# Design review: a 75-residue minibinder against a Pseudomonadota endonuclease

The target is an endonuclease from Pseudomonadota, possibly a single domain of it.

Target sequence: MQTNLFSGQSADLRTIRDRLRVAFGRDRSGVRVSAINQFIRSFISSRTMDWQSDRAFMRLLSRYRSPEALADAPVAEIEAALAGVQFADKKARELKAALLHIRARAGTVDLDFLAGLDVDTALLWLEQIRGVGRKIAAATLNFSVLRKRAFVVDTHIIRIMRRFGFVKPNAETEDVYDAVMAAARDMSADDLSEFHWHLKRLGQHTCKALKADCPICPLAETCLKRLETSYHSGHAA

The binder is a three-helix minibinder.

Starting sequence: MKLTEDERLELLKDEARERFKEALRRGPGNLDELFEIAKDYMKKVKEETGFDPSDAMNLVIYVFMRAVDEVNAEQ

Computed backbone of the complex, before any changes:
């Protein structure tokens, strides 16, 4: 019963993965970083433009040579280092509070101890931190040297999965996370990381929020195209 | 054995990492140098791989983060 219940959704997920691999190739980035620095990057980049967050992130790590030093820095200095990032004042306060929260609970501004936890326990641990939702928690676990099987869901992925019909039309981050993880039991942490980046690229360049370019989409044949307005009306996969 | 596209990419990542580490060891706060290294290697990665600029920069930022981890471990 359980295998039959999920076999069609697993086949759909595998079809998406395989078509994206043909379209975009295999993931070639391969670089893994400390969990604490991945956490900081993911925290800063939320709701902000990629290049502005990258510049601010480089400034923080070059100026504050340890997570402990960053946690101890005055909020005003952190905010100045975040110049150009949306909500820099709020992010500076919340980032400092998050690092202090980690130190209070773990004894050090470090997340390597999460390696010893199962993924669901590690997610819940991180999500107790103010400002940390599933996206930041999953990114911290999956994109870092911890290499846990936690699928990172962003707004592009939610949009694609709703439009494809993989999830219900009102699915949010955790709904998409649960659906993918249930269907992806044979995917490694690296497979899930690759899948994330492929879907994000698809959402940035093809299945865009305001303009879905379904005629060139590698998923068009199997996608239900659950759009409020079809970009190319009447065209079916 | 001739270099594959993946092997050439690994050489670029290694070169960038060492450039970042050299700059980081000189002291905190030289953002202009670090960002110029990042832009230089984003262009080189893009030329080698065909990545779009955002994917190339994302890779280079992870190389930077690795360099920071390594320099911090030296202290």
């Amino acid at each position: 019963m359980q295998t039959n219940l999920f076999s069609g959704q697993s086949a759909d997920l595998r079809t998406i993965r395989d078509r994206l691999r043909v379209a975009f190739g295999r993931d070639r980035s391969g670089v893994r970083v400390s969990a604490i620095n991945q956490f900081i990057r993911s925290f800063i980049s939320s709701r902000t433009m990629d290049w502005q967050s990258d510049r601010a992130f480089m400034r923080l790590l070059s100026r504050y040579r340890s997570p402990e030093a960053l946690a101890d820095a005055p909020v005003a200095e952190i905010e100045a280092a975040l110049a150009g990032v949306q909500f820099a004042d709020k992010k500076a306060r919340e980032l400092k509070a998050a690092l202090l929260h980690i130190r209070a609970r773990a004894g050090t501004v470090d997340l390597d101890f999460l390696a010893g936890l199962d993924v669901d326990t590690a997610l819940l641990w991180l999500e107790q931190i103010r400002g940390v939702g599933r996206k930041i928690a999953a990114a911290t676990l999956n994109f870092s040297v911890l290499r846990k099987r936690a699928f990172v869901v962003d707004t592009h992925i939610i949009r694609i999965m709703r439009r494809f019909g993989f999830v219900k039309p009102n699915a949010e981050t955790e709904d998409v996370y649960d659906a993918v993880m249930a269907a992806a039991r044979d995917m490694s942490a690296d497979d899930l990381s690759e899948f994330h980046w492929h879907l994000k690229r698809l959402g940035q360049h093809t299945c865009k929020a305001l303009k879905a370019d379904c005629p060139i989409c590698p998923l068009a044949e199997t996608c239900l195209k659950r759009l409020e307005t079809s970009y190319h009306s009447g065209h079916a996969a | 054995m001739k270099l594959t596209e993946d092997e050439r990419l690994e050489l670029l990542k290694d070169e960038a990492r060492e450039r970042f580490k050299e700059a980081l060891r000189r002291g905190p706060g030289n953002l202009d140098e670090l960002f110029e290294i990042a832009k230089d290697y984003m262009k080189k990665v893009k030329e080698e791989t065909g990545f779009d600029p955002s994917d190339a920069m994302n890779l280079v930022i992870y190389v930077f983060m690795r360099a920071v981890d390594e320099v911090n471990a030296e202290q």

The starting design lays its three helices across a mostly helical face of the target. Helix 1 reaches the target's R28 through E5 and D6, and its S62 and R65 through L24. Helix 2 sets L31, F35 and A38 around the target's M58, with D32 in a salt bridge to R55. Helix 3 carries the broadest contact: I61, Y62, F64 and M65 cover a largely nonpolar patch that includes the target's V31, V33, F57, M58 and L61, while N58 and D69 add hydrogen bonds. Structures and binding outcomes alike are computed predictions, with no laboratory test behind them.

Each mutant below is compared with the parent sequence, meaning the best design so far.

1. The first mutant is A38K/N58W. In the starting design, A38 on helix 2 packs against the target's M58, while N58 on helix 3 hydrogen-bonds to R41 and packs on W197. Binding to the target after A38K/N58W is predicted to be reduced, tentatively, so the parent sequence stays. K38 still covers M58, and W58 spreads over the target's D50, W197 and K200 but drops the bond to R41. A likely reason is that the large aromatic ring gives up a polar link without replacing it.

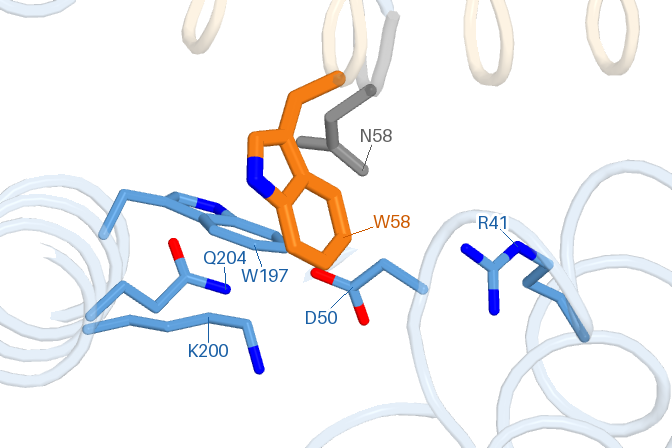
N58W on the binder, with the old side chain in gray, the new one in orange, and the target's R41, D50, W197, K200 and Q204 in blue. The close-ups each come from a single predicted structure, whose polar contacts are dashed; the description keeps to bonds found in a majority of the models.

2. The next mutant is I61R/Y62F, at neighboring helix 3 positions. I61 packs among the target's R41, D54, F57 and M58; Y62 packs on V31, V33 and Q38 and hydrogen-bonds to Q38. Carrying I61R/Y62F, the binder is predicted to bind far worse than the parent sequence, which is kept. R61 gains a salt bridge with the target's D54 but sits near the like-charged R41 and loses M58. F62 loses the Q38 bond. Placing a charge in a largely nonpolar site is probably costly here.

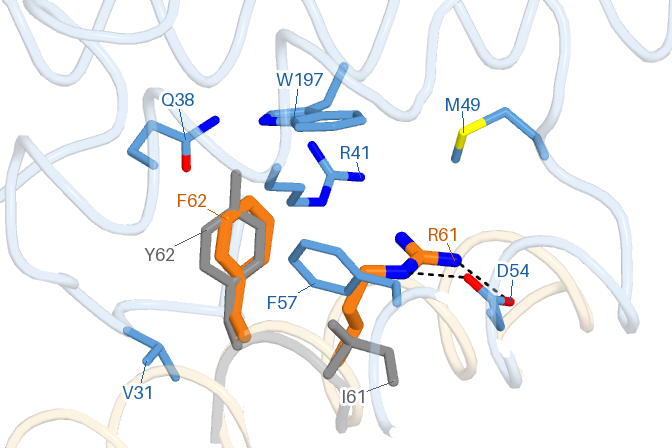
I61R and Y62F on the binder, with the target's V31, Q38, R41, M49, D54, F57 and W197.

3. L31V/F35W changes two helix 2 residues that face the target's M58. L31 also packs on R59, and F35 on R55. The predicted outcome of L31V/F35W is a gain in binding to the target, and the mutant becomes the parent sequence. V31 now touches R55 as well as M58 and R59, W35 adds D54 to its contacts, and the binder's F20 packs on M58. Tryptophan's larger aromatic surface may help, though the pair is not separated.

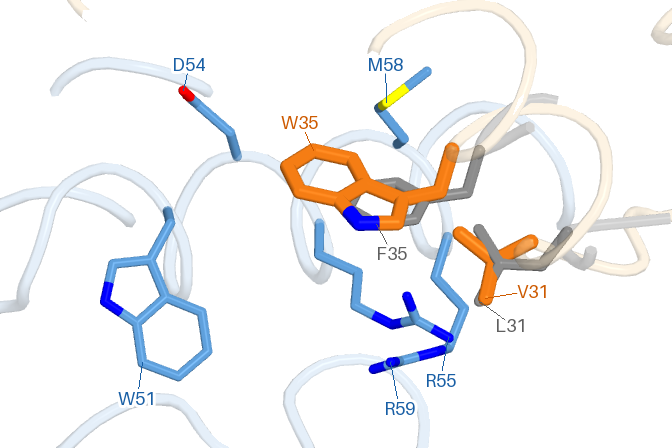
L31V and F35W on the binder, with the target's W51, D54, R55, M58 and R59.

4. V31Q/N58Y returns to one of those positions and to N58. V31 packs on the target's R55, M58 and R59; N58 still bonds to R41 and packs on W197. Swap in V31Q/N58Y and the binder is predicted to end up weaker, so neither mutation is carried forward. Q31 gains a hydrogen bond to the target's S62 but keeps only R59 as a packing partner. Y58 packs on M49 and W197 without the R41 bond. Polar glutamine is probably a poorer match for M58 than valine.

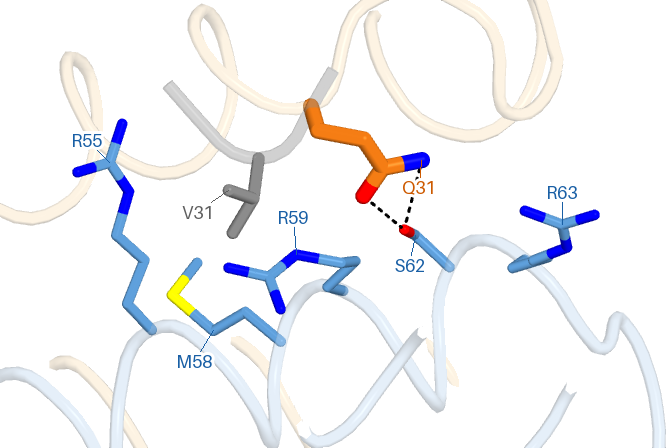
V31Q on the binder, with the target's R55, M58, R59, S62 and R63.

5. G29R/D32Q alters the loop before helix 2 and the start of that helix. G29 only grazes the target's S62 and R63, while D32 holds a salt bridge with R55. Binding to the target after G29R/D32Q is predicted to be unchanged, tentatively, and the parent sequence stays. R29 hydrogen-bonds to the backbone of S62 and packs on S62 and R65, though it brings like charge near R65. Q32 keeps a hydrogen bond to R55. The new contacts and the lost charge pairing may roughly cancel.

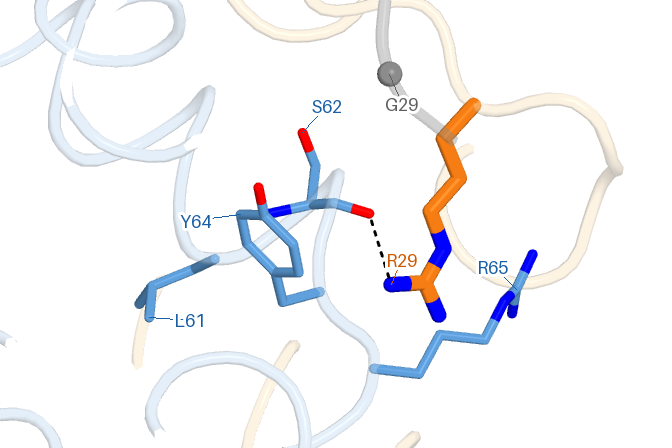
G29R on the binder, with the target's L61, S62, Y64 and R65.

6. F51A/N58R pairs a loop residue with N58. F51 makes only slight contact with the target's R28; N58 has its usual partners, R41 and W197. Carrying F51A/N58R, the binder is predicted to bind like the parent sequence, which remains in place. A51 makes no lasting contact. R58 loses the R41 bond but keeps W197 and forms a salt bridge with the target's D27, an opposite-charge pairing that may make up for the loss.

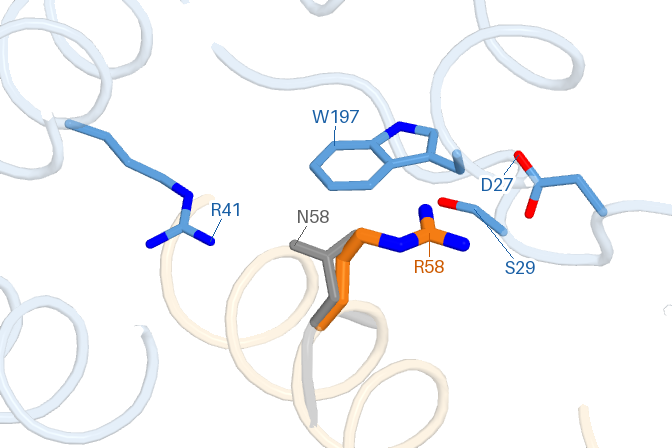
N58R on the binder, with the target's D27, S29, R41 and W197.

7. L24N/G29L changes the end of helix 1 and the following loop. L24 packs on the target's S62, and its backbone hydrogen-bonds to R65; G29 only brushes S62 and R63. The predicted outcome of L24N/G29L is a loss of binding to the target, so the parent sequence holds. N24 hydrogen-bonds to S62 but loses the packing and the backbone bond to R65, while L29 finds no stable partner. Asparagine's smaller, polar side chain probably offers too little surface at position 24.

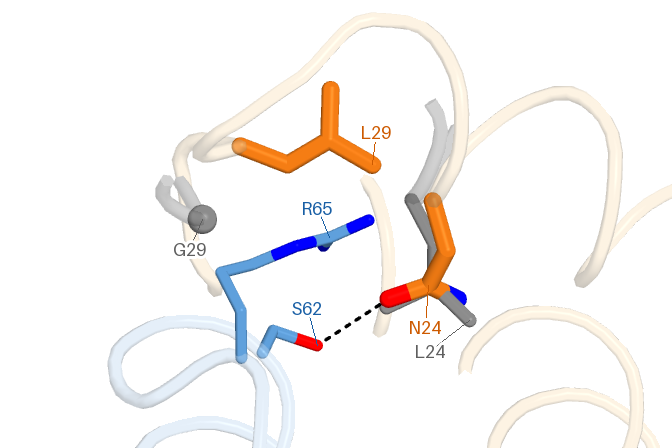
L24N and G29L on the binder, with the target's S62 and R65.

8. L24Y/N72R tries position 24 again, alongside N72 near the end of helix 3, which hydrogen-bonds to the backbone of the target's R65. Swap in L24Y/N72R and the binder is predicted to end up stronger; both mutations are carried forward. Y24 packs on the target's L61 and R65, hydrogen-bonds to the backbone of L61, and keeps its own backbone bond to R65. R72 hydrogen-bonds to N37 and to the backbone of Y64 and R65, and packs on S66. Larger side chains with polar ends plausibly suit this edge, but the two effects are not separated.

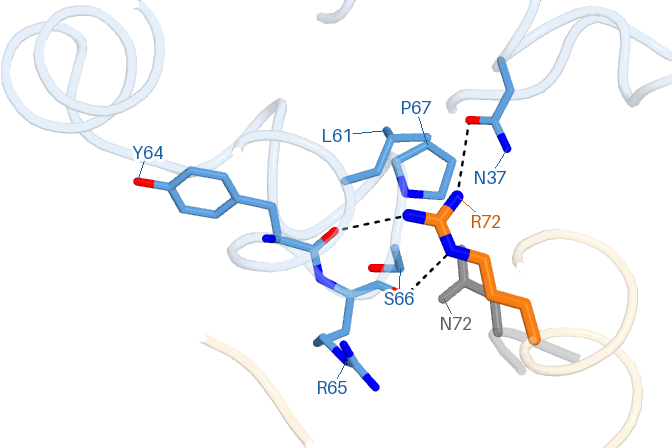
N72R on the binder, with the target's N37, L61, Y64, R65, S66 and P67.

9. F20D/R72P combines F20 on helix 1, which packs on the target's M58, with the newly introduced R72 and its bonds to N37, Y64 and R65. Binding to the target after F20D/R72P is predicted to be greatly reduced, and the parent sequence stays. The model cannot place this mutant reliably, so no new contacts can be read. Aspartate puts a charge where a nonpolar ring met M58, and proline is poorly tolerated within helices; either could contribute.

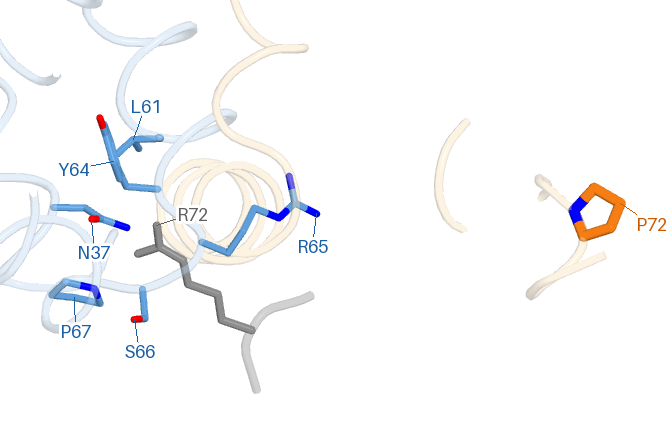
R72P laid onto the earlier design's pose, with the target's N37, L61, Y64, R65, S66 and P67.

10. F20Y/V63H changes F20 again and adds a mutation at V63 on helix 3, which lightly touches the target's V31. Carrying F20Y/V63H, the binder is predicted to bind worse than the parent sequence, so both mutations are dropped. Y20 still packs on M58 and H63 packs on V31, while the binder's Y62 loses its own contact with V31. These small shifts do not clearly explain the predicted loss.

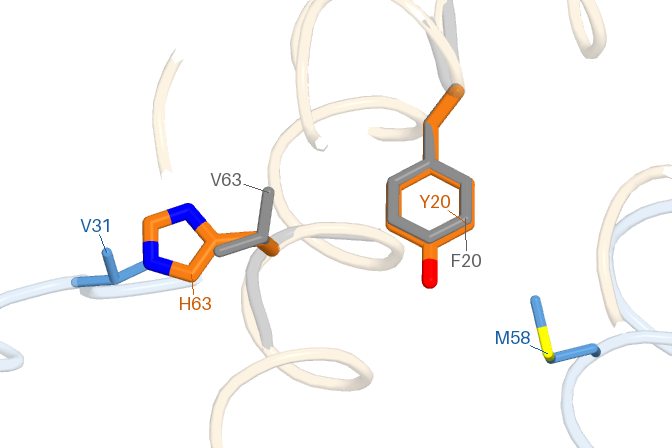
F20Y and V63H on the binder, with the target's V31 and M58.

11. Y24E/L34F replaces the tyrosine that packs on the target's L61 and R65, and enlarges L34, which sits at the margin of M58 and S62. The predicted outcome of Y24E/L34F is a large loss of binding to the target; the parent sequence stays. E24 forms a salt bridge with R65 and keeps the backbone bond but loses L61. F34 packs on M58 and S62, yet D32 loses its salt bridge with R55 and V31 its contact with M58. One charge pair probably does not repay those losses.

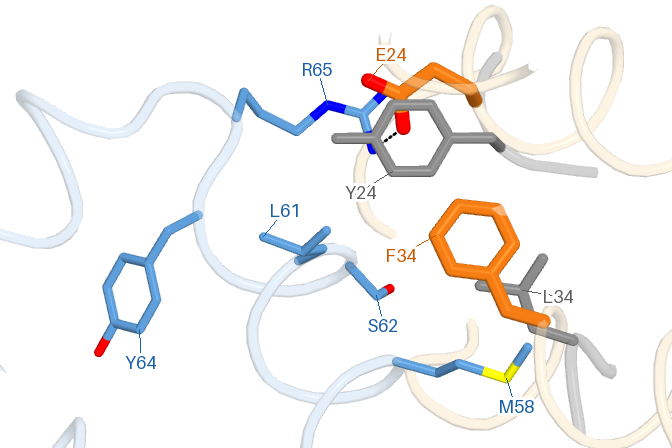
Y24E and L34F on the binder, with the target's M58, L61, S62, Y64 and R65.

12. D6W/N30S touches helix 1 and the loop after it. D6 packs on the target's R28 and forms a salt bridge with it; N30 hydrogen-bonds to S62. Swap in D6W/N30S and the binder is predicted to bind just like the parent sequence, which is retained. W6 still packs on R28, but the salt bridges from positions 5 and 6 are gone, and S30 makes no steady contact. Aromatic packing on R28 may offset some of the lost charge pairing.

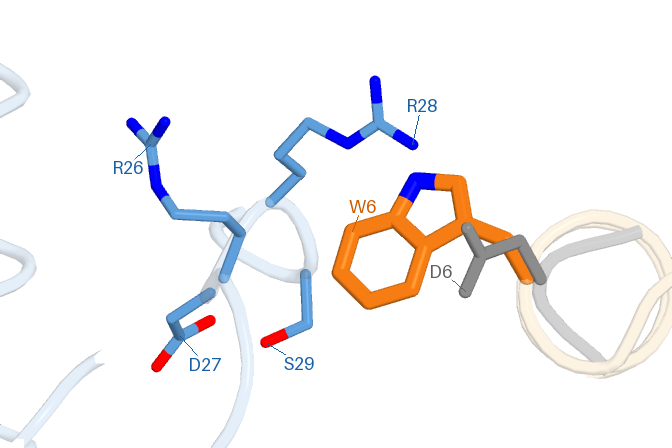
D6W on the binder, with the target's R26, D27, R28 and S29.

13. N58D/F64K changes two helix 3 residues: N58, with its R41 bond and W197 packing, and F64, which packs on the target's M58 and L61. Binding to the target after N58D/F64K is predicted to be reduced, tentatively, and the parent sequence stays. D58 forms a salt bridge with R41 but leaves W197. K64 still lies against M58 and L61, where a charged group probably suits the nonpolar surroundings less well than phenylalanine.

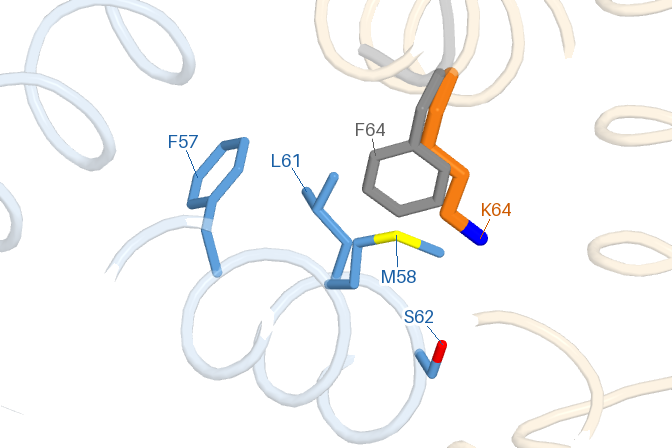
F64K on the binder, with the target's F57, M58, L61 and S62.

14. M42W/L59G alters M42 at the end of helix 2, which packs on the target's W51, and L59 on helix 3, which packs on S29. Carrying M42W/L59G, the binder is predicted to bind worse than the parent sequence, which is kept. W42 loses W51 and only skims D54; G59 touches nothing. Contacts from E5 and K13 to the target's R28 and S29 also vanish. The loss of nonpolar bulk at position 59 may contribute, but the pair leaves the cause open.

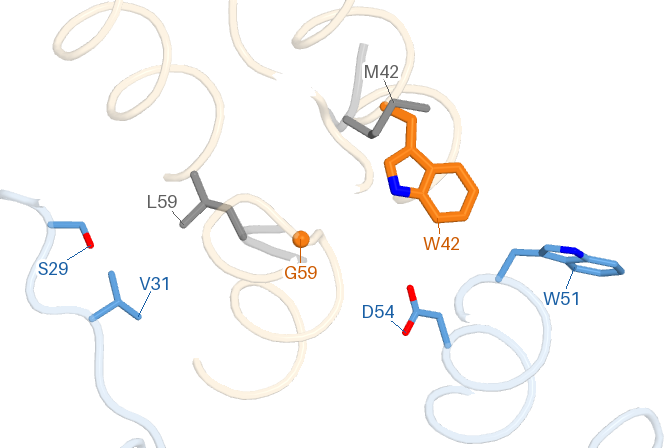
M42W and L59G on the binder, with the target's S29, V31, W51 and D54.

15. E5D/Y62L shortens an acid that pairs with the target's R28 and replaces the tyrosine that packs on V31, V33, Q38 and W197 and bonds to Q38. The predicted outcome of E5D/Y62L is no real change in binding to the target, so the parent sequence stands. D5 makes no steady contact, and L62 keeps only V31. Leucine's nonpolar side chain may preserve enough of what matters here.

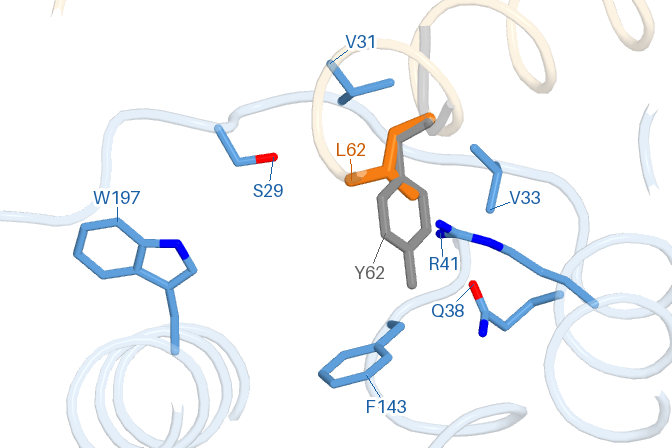
Y62L on the binder, with the target's S29, V31, V33, Q38, R41, F143 and W197.

16. D55N/R66F changes two more helix 3 positions. D55 forms a salt bridge with the target's R201; R66 packs on V31 and hydrogen-bonds to the backbone of R32. Swap in D55N/R66F and the binder is predicted to end up binding like the parent sequence, which remains. N55 packs on R201 and hydrogen-bonds to Q204, while F66 keeps V31 but loses R32. The retained packing probably cushions the lost polar contacts.

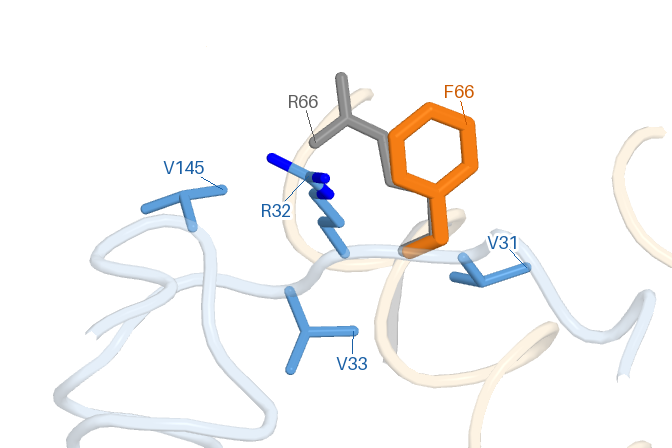
R66F on the binder, with the target's V31, R32, V33 and V145.

17. L9I/R72F pairs L9, which packs on the target's R28, with R72, which bonds to N37, Y64 and R65 and packs on S66. Binding to the target after L9I/R72F is predicted to be unchanged, tentatively, and neither mutation is adopted. I9 still packs on R28. F72 loses all the side-chain hydrogen bonds but stays against S66, so its bulk may partly stand in for them.

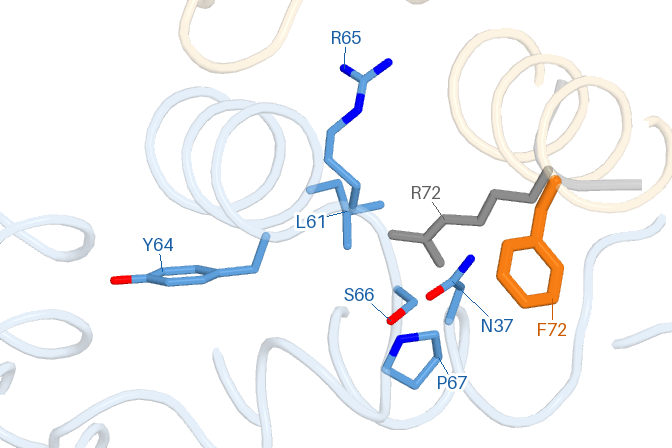
R72F on the binder, with the target's N37, L61, Y64, R65, S66 and P67.

The overall best is the mutant from paragraph 8, which carries L24Y, L31V, F35W and N72R. It is predicted to bind far better than the starting design.

Final sequence: MKLTEDERLELLKDEARERFKEAYRRGPGNVDELWEIAKDYMKKVKEETGFDPSDAMNLVIYVFMRAVDEVRAEQ

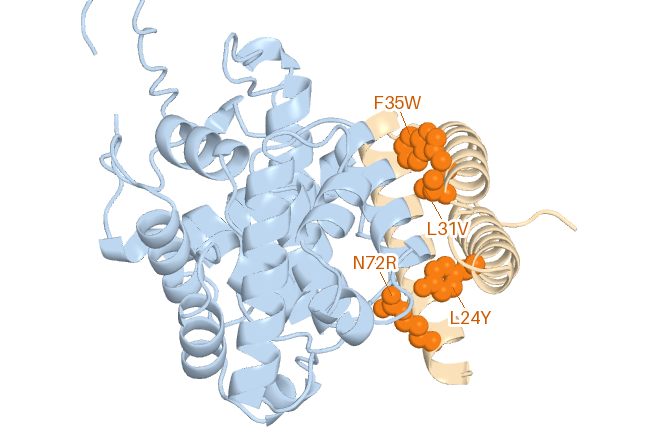
The whole final complex, with the target in pale blue, the binder in pale orange, and the side chains that differ from the start as orange spheres.

What this target wants from a binder, as far as the predictions go, is nonpolar cover around its M58. Binder positions 20, 31, 35, 61 and 64 supply it. The predictions favor valine at 31, tryptophan at 35, isoleucine at 61, and phenylalanine at 20 and 64. Charge at 61 accompanies a large predicted loss, as does charge at 20 beside the proline at 72; a polar side chain at 31 or a charge at 64 also coincides with a smaller predicted loss. Each was tested with a partner, so the blame is provisional.

Position 24 favors a large aromatic that can also hydrogen-bond near the target's L61 and R65. Tyrosine appears in a predicted gain, whereas asparagine and glutamate appear in predicted losses. Position 72 accepts arginine or phenylalanine, so its hydrogen bonds look replaceable; proline is best avoided.

At position 58, asparagine or arginine is favored, while tryptophan, tyrosine and aspartate each appear in mutants predicted to lose binding. Position 62 tolerates leucine, which makes I61R the likelier culprit in the I61R/Y62F mutant. The acids facing the target's R28 and R201 look replaceable, so the predictions favor protecting the nonpolar core before adding salt bridges at the rim.